User: The target is molybdenum cofactor biosynthesis protein B from Myxococcia, possibly just one domain of it.

Target sequence: MPEKESEHGGHAGARHGDASPAHRGHHHRKAAPDRVPTLVVTVSDTRTLETDTGGALVESMLREAGQPVVARRIVPDEPEAIRRALDEAIGDPGCRAVVFTGGTGVAPRDVTPDTIEPLLERVVPGFGELFRMLSYEDIGSAALLSRALAGLSAGKVVFVIPGSRGAVRLALEKLILPELGHLAGEAVKLR

Starting minibinder: QFSEEELERIIEFARKLRRKILEEYRGGKALWSDYYFKLFMEEYEKFVKSLEEKIRRLRRRRQ

Predicted starting complex, target first:
């Protein structure tokens, strides 16, 4: 009955053998967090927490999927207010992601994508186009005017999506929730 | 409502985007997972087919 390998030999070999899972490439799967605490920011000059049905839907869909919500914020359609909300997420070690919803049309006051995009260190290519193609199935040509984007900034995942309940549901179900962990893992690698 | 010419330009843009996405995915540089890549390719096909069908309908109406 050989017992020497089960004793401490496995213990010592385990430290050197810990590199074996890295040789198989399994580390990227384990590096993707299961829980990604997310700040929800509605960009609106007019909504309150009671009337912000889009932001409430973002929160409820995240929580229903088992994702913690750090807080909900409503900020006006002002570049500086949007930047401060991003800074809040960046400065909070308990926050891994932020979802901006609203301010994404083509009007002069729709400044969210224009404000956030220059602040991204990495952009998820084709996110806005994918959102528009998915939206096109539902609402046709009107979808082609919708703006959306995703990227990484200072170790955090950043999403910008339209504020309507339909747009929120589409983005969360098809784009954000399926990949939140993966993108959060990628964001940590940039630090 | 888009004209035939506008629809053709949208299709050409979509084809260029598809090539860029494929190149970045194969190169390992994109942030995309396999999930995003598969979804993009599926939705690209549906989207282009839908626009091509609209072009065919517009051409029939001009006759």
């Amino acid at each position: 009955m050989p017992e020497k390998e089960s004793e401490h030999g496995g213990h010592a070999g385990a430290r050197h053998g810990d590199a074996s899972p890295a040789h198989r490439g399994h580390h990227h799967r384990k590096a993707a967090p299961d829980r990604v605490p997310t700040l929800v920011v509605t960009v609106s000059d007019t909504r309150t927490l009671e009337t912000d049905t889009g932001g409430a839907l973002v929160e409820s869909m995240l929580r229903e999927a088992g994702q913690p919500v750090v807080a909900r914020r409503i900020v006006p359609d002002e570049p500086e207010a949007i930047r401060r909300a991003l800074d809040e997420a960046i400065g909070d070690p308990g926050c891994r992601a932020v979802v901006f919803t609203g301010g994404t049309g083509v009007a002069p006051r729709d400044v969210t994508p224009d404000t956030i995009e220059p602040l991204l260190e990495r952009v998820v290519p084709g996110f806005g186009e994918l959102f528009r193609m998915l939206s096109y199935e539902d609402i046709g040509s009107a979808a082609l005017l919708s703006r959306a984007l995703a990227g990484l900034s200072a170790g955090k995942v950043v999403f910008v999506i339209p504020g309507s309940r339909g747009a929120v549901r589409l983005a969360l179900e098809k784009l954000i929730l399926p990949e939140l962990g993966h993108l959060a893992g990628e964001a940590v690698k940039l630090r | 409502q888009f004209s035939e010419e506008e629809l053709e330009r949208i299709i050409e843009f979509a084809r260029k985007l598809r090539r860029k996405i494929l190149e970045e995915y194969r190169g390992g540089k994109a942030l995309w997972s396999d999930y995003y890549f598969k979804l993009f390719m599926e939705e690209y096909e549906k989207f282009v087919k839908s626009l091509e069908e609209k072009i065919r309908r517009l051409r029939r109406r001009r006759q």

What is the site like?

Reply: It includes a hydrophobic helical patch around the target's Leu130, Met133 and Leu134, flanked by Glu129 and Glu137. Nearby are a loop from Val124 to Gly126 and a helix bearing Glu179 and His182. The binder meets these mainly with two helices and their connecting loop. All structures and binding outcomes here are computed, not measured.

User: In the first trial, how is predicted binding affected by the binder substitution Phe40Ile?

Reply: Very negatively. Phe40, in the binder's second helix, rests against the target's Leu130 and Met133. With isoleucine, no reliable bound arrangement emerges. A smaller, branched side chain probably cannot replace the broad ring. The starting sequence remains the working design.

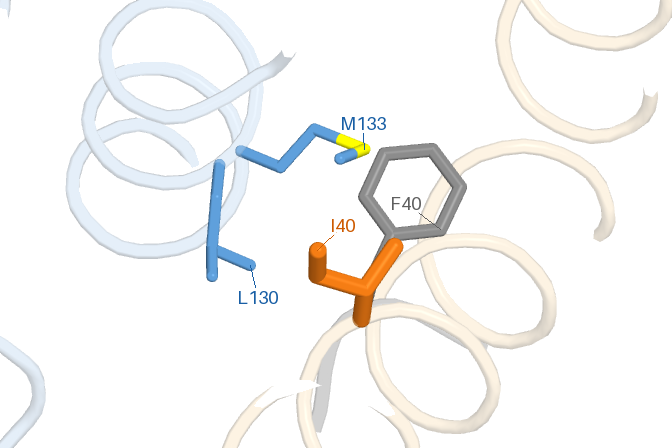
Phe40Ile beside the target's Leu130 and Met133, with the old side chain gray, the new one orange and target residues blue. Only one of the repeated predictions is pictured each time, with dashes for its possible hydrogen bonds; only those that persist from model to model count as bonds in the text.

User: Is Ser33Thr predicted to be better, worse or a tie?

Reply: Worse, so serine stays. In the binder's loop, either residue hydrogen-bonds to the target's Glu179 and touches His182. Threonine also presses against Glu179, and the binder's Leu31 reaches the target's Leu183. The extra methyl may crowd the loop, though the contacts show no clear cause.

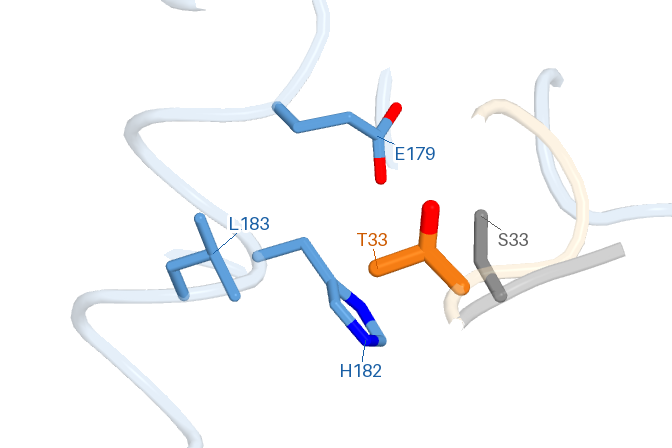
Ser33Thr with the target's Glu179, His182 and Leu183.

User: Is Phe13Tyr expected to improve on the working design?

Reply: No, it is roughly equal and is not kept. Either ring, on the first helix, lies against the target's Glu129. Tyrosine adds a hydrogen bond to it, perhaps worth little because water can satisfy both groups.

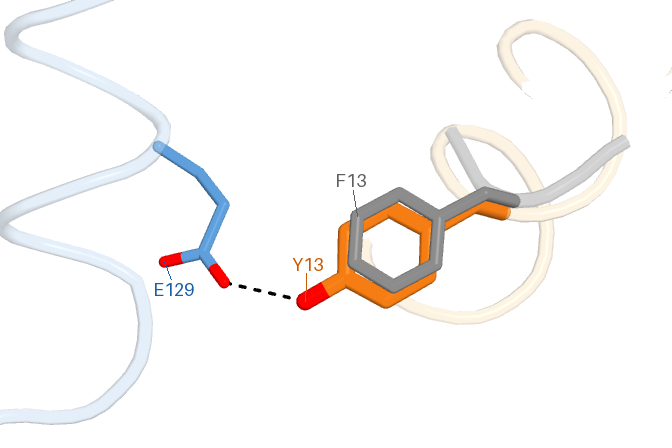
Phe13Tyr with the target's Glu129.

User: What does Ala14Met do to complex formation?

Reply: It is predicted to favor it. Ala14, in the first helix, has no lasting contact, whereas methionine reaches the target's Glu129 and Met133. The binder's Leu17 also gains contact with the target's Gly126, while the binder's Glu24 leaves Pro125. The long, flexible side chain likely fills unused space. Met14 enters the working design.

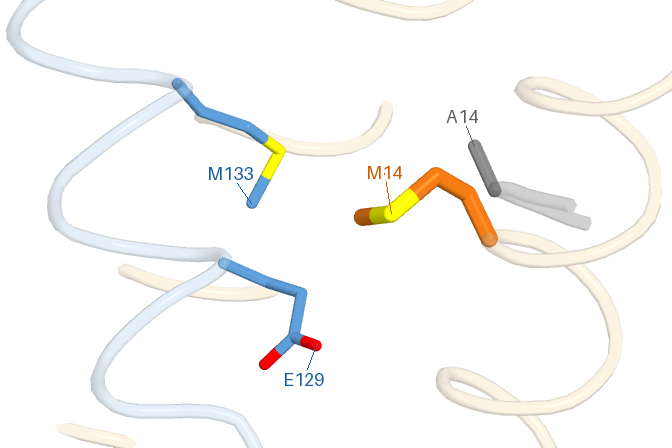
Ala14Met with the target's Glu129 and Met133.

User: How does Glu43Asp affect modelled binding?

Reply: It weakens it greatly and is dropped. Glu43, in the second helix, lies across the target's Leu130, Met133 and Leu134, near the like-charged Glu137. Of that hydrophobic patch, aspartate touches only Leu134, although the binder's Leu39 gains the target's Lys174. Shortening the side chain seems to sacrifice packing while leaving the repulsion.

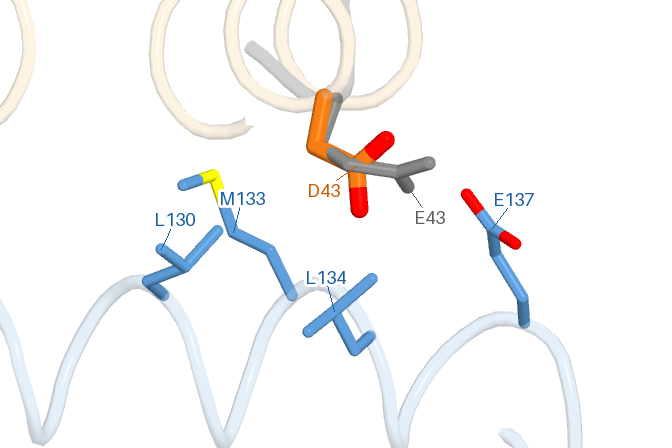
Glu43Asp with the target's Leu130, Met133, Leu134 and Glu137.

User: Better, worse or a tie for Lys16Arg?

Reply: A predicted tie, so lysine stays. Neither side chain at this first-helix position makes steady contact with the target, and the positive charge is unchanged.

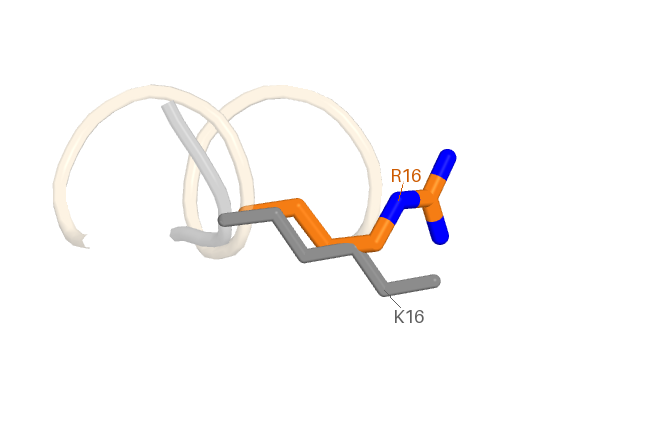
Lys16Arg, with no target residue near enough to be drawn.

User: Would Glu43Tyr be an improvement?

Reply: No, it is predicted to be about level and is set aside. Tyrosine removes the repulsion with the target's Glu137 and lies against that residue, Met133 and Leu134, but gives up Leu130. The cost of fitting a bulky ring may offset the relief from charge.

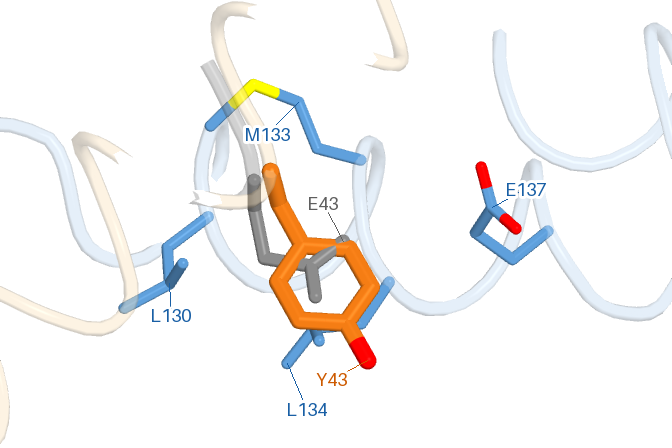
Glu43Tyr with the target's Leu130, Met133, Leu134 and Glu137.

User: What is the forecast for complex formation with Phe40Asp?

Reply: It is strongly disfavored, so phenylalanine stays. Aspartate only grazes the target's Leu130 and Met133, which the ring covers. The binder's Tyr44 picks up Met133, but its Leu17 loses Gly126. A short, charged group is probably a poor match for this oily surface.

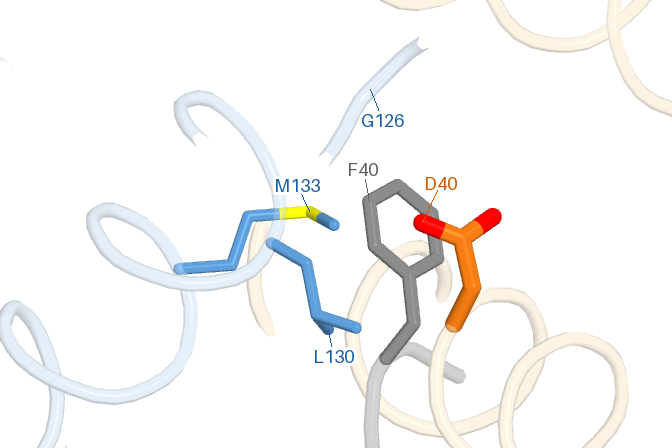
Phe40Asp with the target's Gly126, Leu130 and Met133.

User: How is binding expected to respond to Leu31Asp?

Reply: Negatively, so it is not adopted. Leu31, in the binder's loop, nestles among the target's Arg122, Val124, Leu152 and Glu186, and makes a backbone hydrogen bond to His182. Aspartate keeps only Arg122, forming a salt bridge, and the binder's Leu17 again loses Gly126. The ion pair apparently cannot repay the lost packing and hydrogen bond.

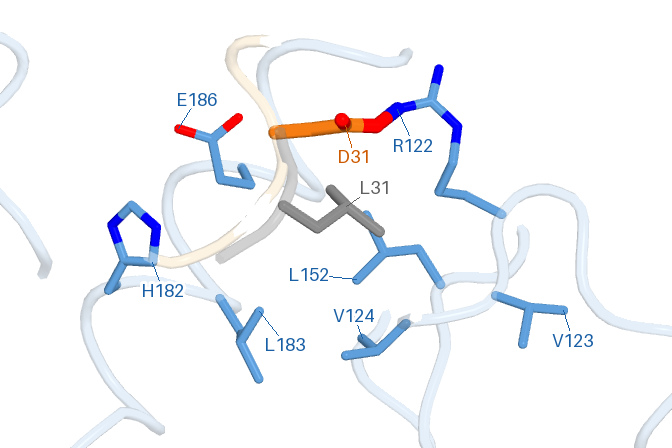
Leu31Asp with the target's Arg122, Val124, Leu152, His182 and neighbors.

User: Where does Glu43Ala fall: better, worse or tied?

Reply: Better, by prediction. Alanine gives up the target's Leu130 and Leu134 but keeps Met133, and carries no charge to oppose Glu137. The binder's Leu39 and Tyr44 gain contact with the target's Lys174 and Met133, respectively. A small, neutral, helix-friendly residue plausibly lets the second helix settle against the patch. Ala43 joins Met14 in the working design.

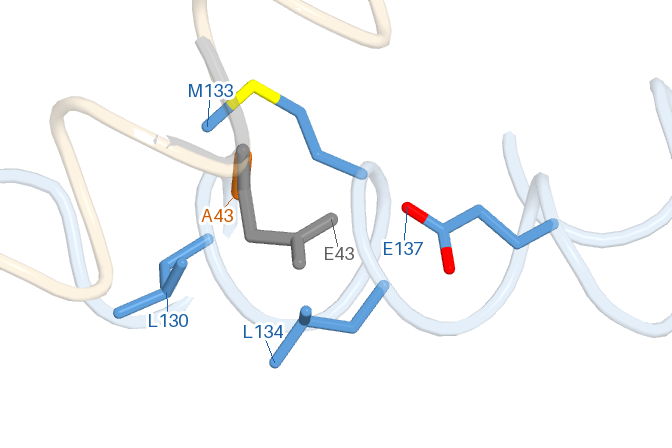
Glu43Ala with the target's Leu130, Met133, Leu134 and Glu137.

User: Is Ala43His predicted to beat the working design?

Reply: No, it is a step backward, and alanine stays. Histidine trades the target's Met133 for Leu134 and a hydrogen bond to Glu137, and the binder shifts. The binder's Tyr36 loses the hydrogen bonds it makes in the working design to the backbone of Pro125, Gly126 and Phe127, bonding to that of Leu175 instead. Its Phe2 and Tyr35 gain the target's Leu145 and Glu179, respectively, but these seem insufficient compensation.

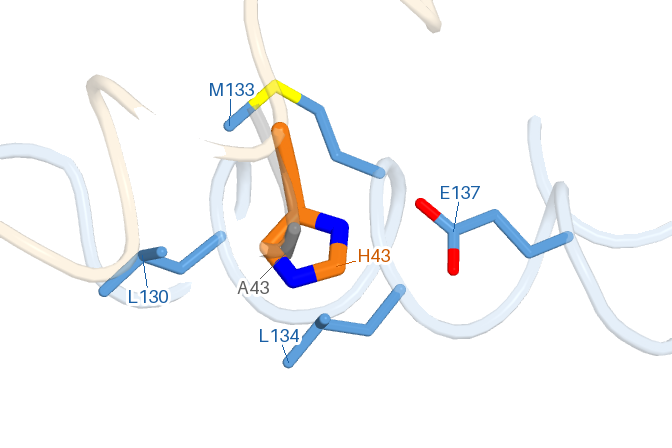
Ala43His with the target's Leu130, Met133, Leu134 and Glu137.

User: And the effect of Trp32Ala on complex formation?

Reply: Formation is predicted to be favored. Trp32, in the binder's loop, leans on the target's Val124 and Pro125, while alanine merely brushes Val124, Glu179, His182 and Leu183. These light contacts hardly explain the gain, but removing the large ring may let the loop sit more comfortably. Ala32 is carried into the working design.

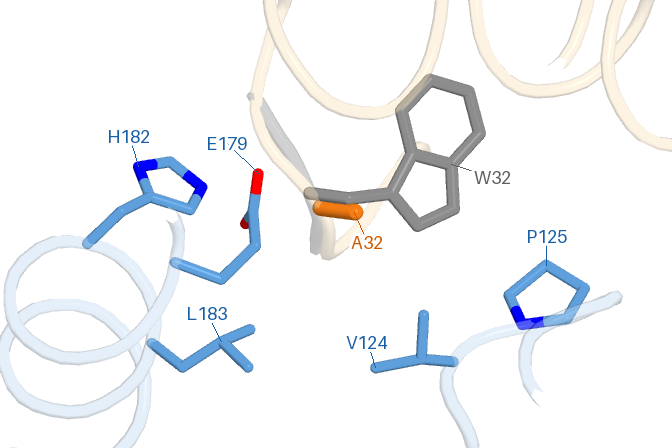
Trp32Ala with the target's Val124, Pro125, Glu179, His182 and Leu183.

User: What happens to predicted binding with Leu7Arg?

Reply: It weakens, so leucine stays. Leu7, in the first helix, has no consistent target contact, and arginine only skims the target's Tyr136. The interface offers little explanation, though leucine may support the binder's own fold.

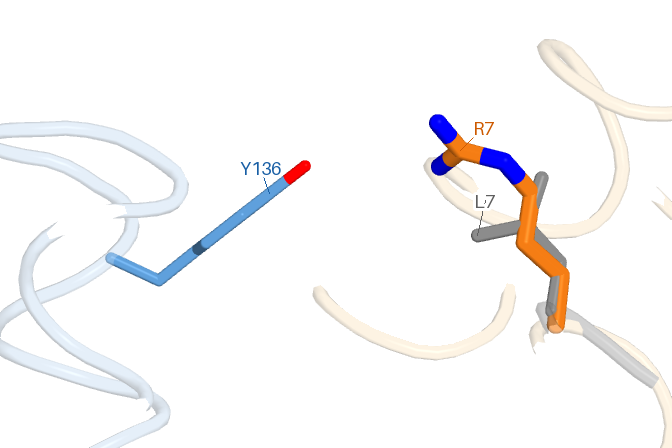
Leu7Arg with the target's Tyr136.

User: On the current working design, is Phe13Tyr better, worse or a tie?

Reply: Again a predicted tie, and it is not kept. As before, the ring stays against the target's Glu129, and the hydroxyl adds a hydrogen bond without evident benefit.

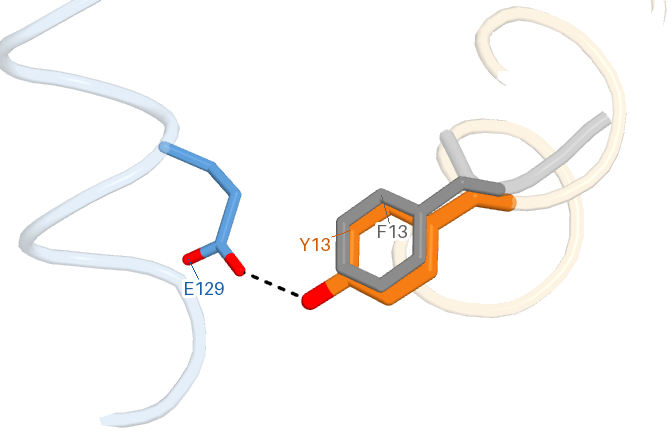
Phe13Tyr with the target's Glu129.

User: Is Tyr44His expected to be an improvement?

Reply: No, it is about the same, so tyrosine stays. Both rings touch the target's Met133 from the second helix, and with histidine the binder's Phe40 also reaches Gly126. Either ring seems adequate here.

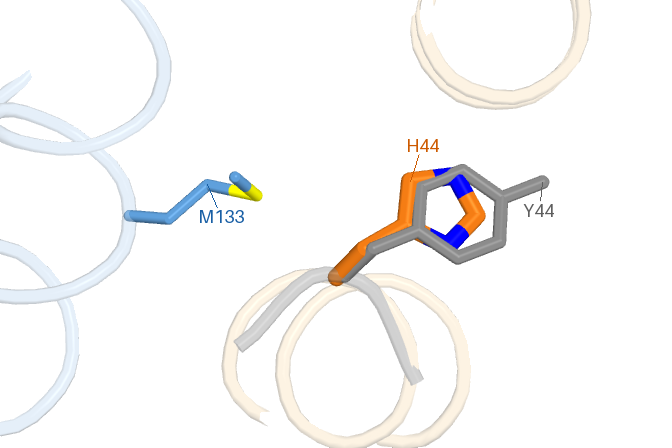
Tyr44His with the target's Met133.

User: Which design comes out best overall?

Reply: The one combining Ala14Met, Trp32Ala and Glu43Ala. It is predicted to bind far better than the start, with a confidently modelled interface.

Final sequence: QFSEEELERIIEFMRKLRRKILEEYRGGKALASDYYFKLFMEAYEKFVKSLEEKIRRLRRRRQ

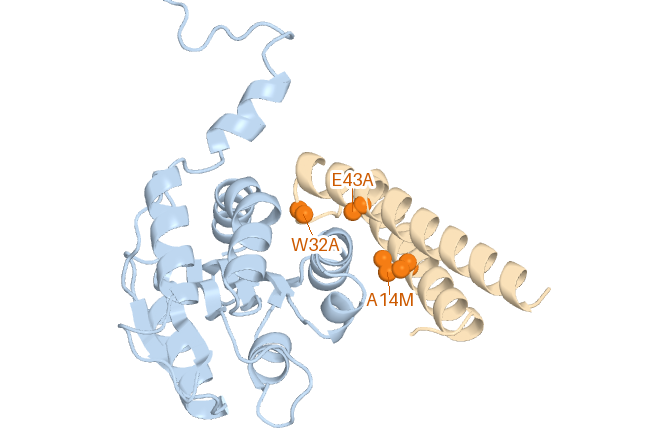
The whole final complex, with the target pale blue, the binder pale orange and side chains that differ from the start as orange spheres.

User: So what does this target want from a binder?

Reply: The predictions favor hydrophobic cover for the target's Leu130 and Met133. The binder's Phe40 is central, since both replacements fare much worse, and a long nonpolar side chain such as Met14 extends the cover over Met133. Position 43 does best with small, neutral alanine. Variants there that lose Met133 fall behind, and removing the charge is not always enough, as tyrosine and histidine show.

In the binder's loop, they favor hydrophobic Leu31 against the target's Val124 and Leu152, alanine over tryptophan at 32, and serine over threonine beside the target's Glu179. The binder's Tyr35 and Tyr36 hydrogen-bond to the target's backbone, and its Leu39 and Phe47 add packing, though none is substituted directly. Positions 13, 16 and 44 tolerate the similar residues tried.

The predictions argue against aspartate at 31, 40 or 43, arginine at 7, and giving up hydrophobic packing for a salt bridge or hydrogen bond.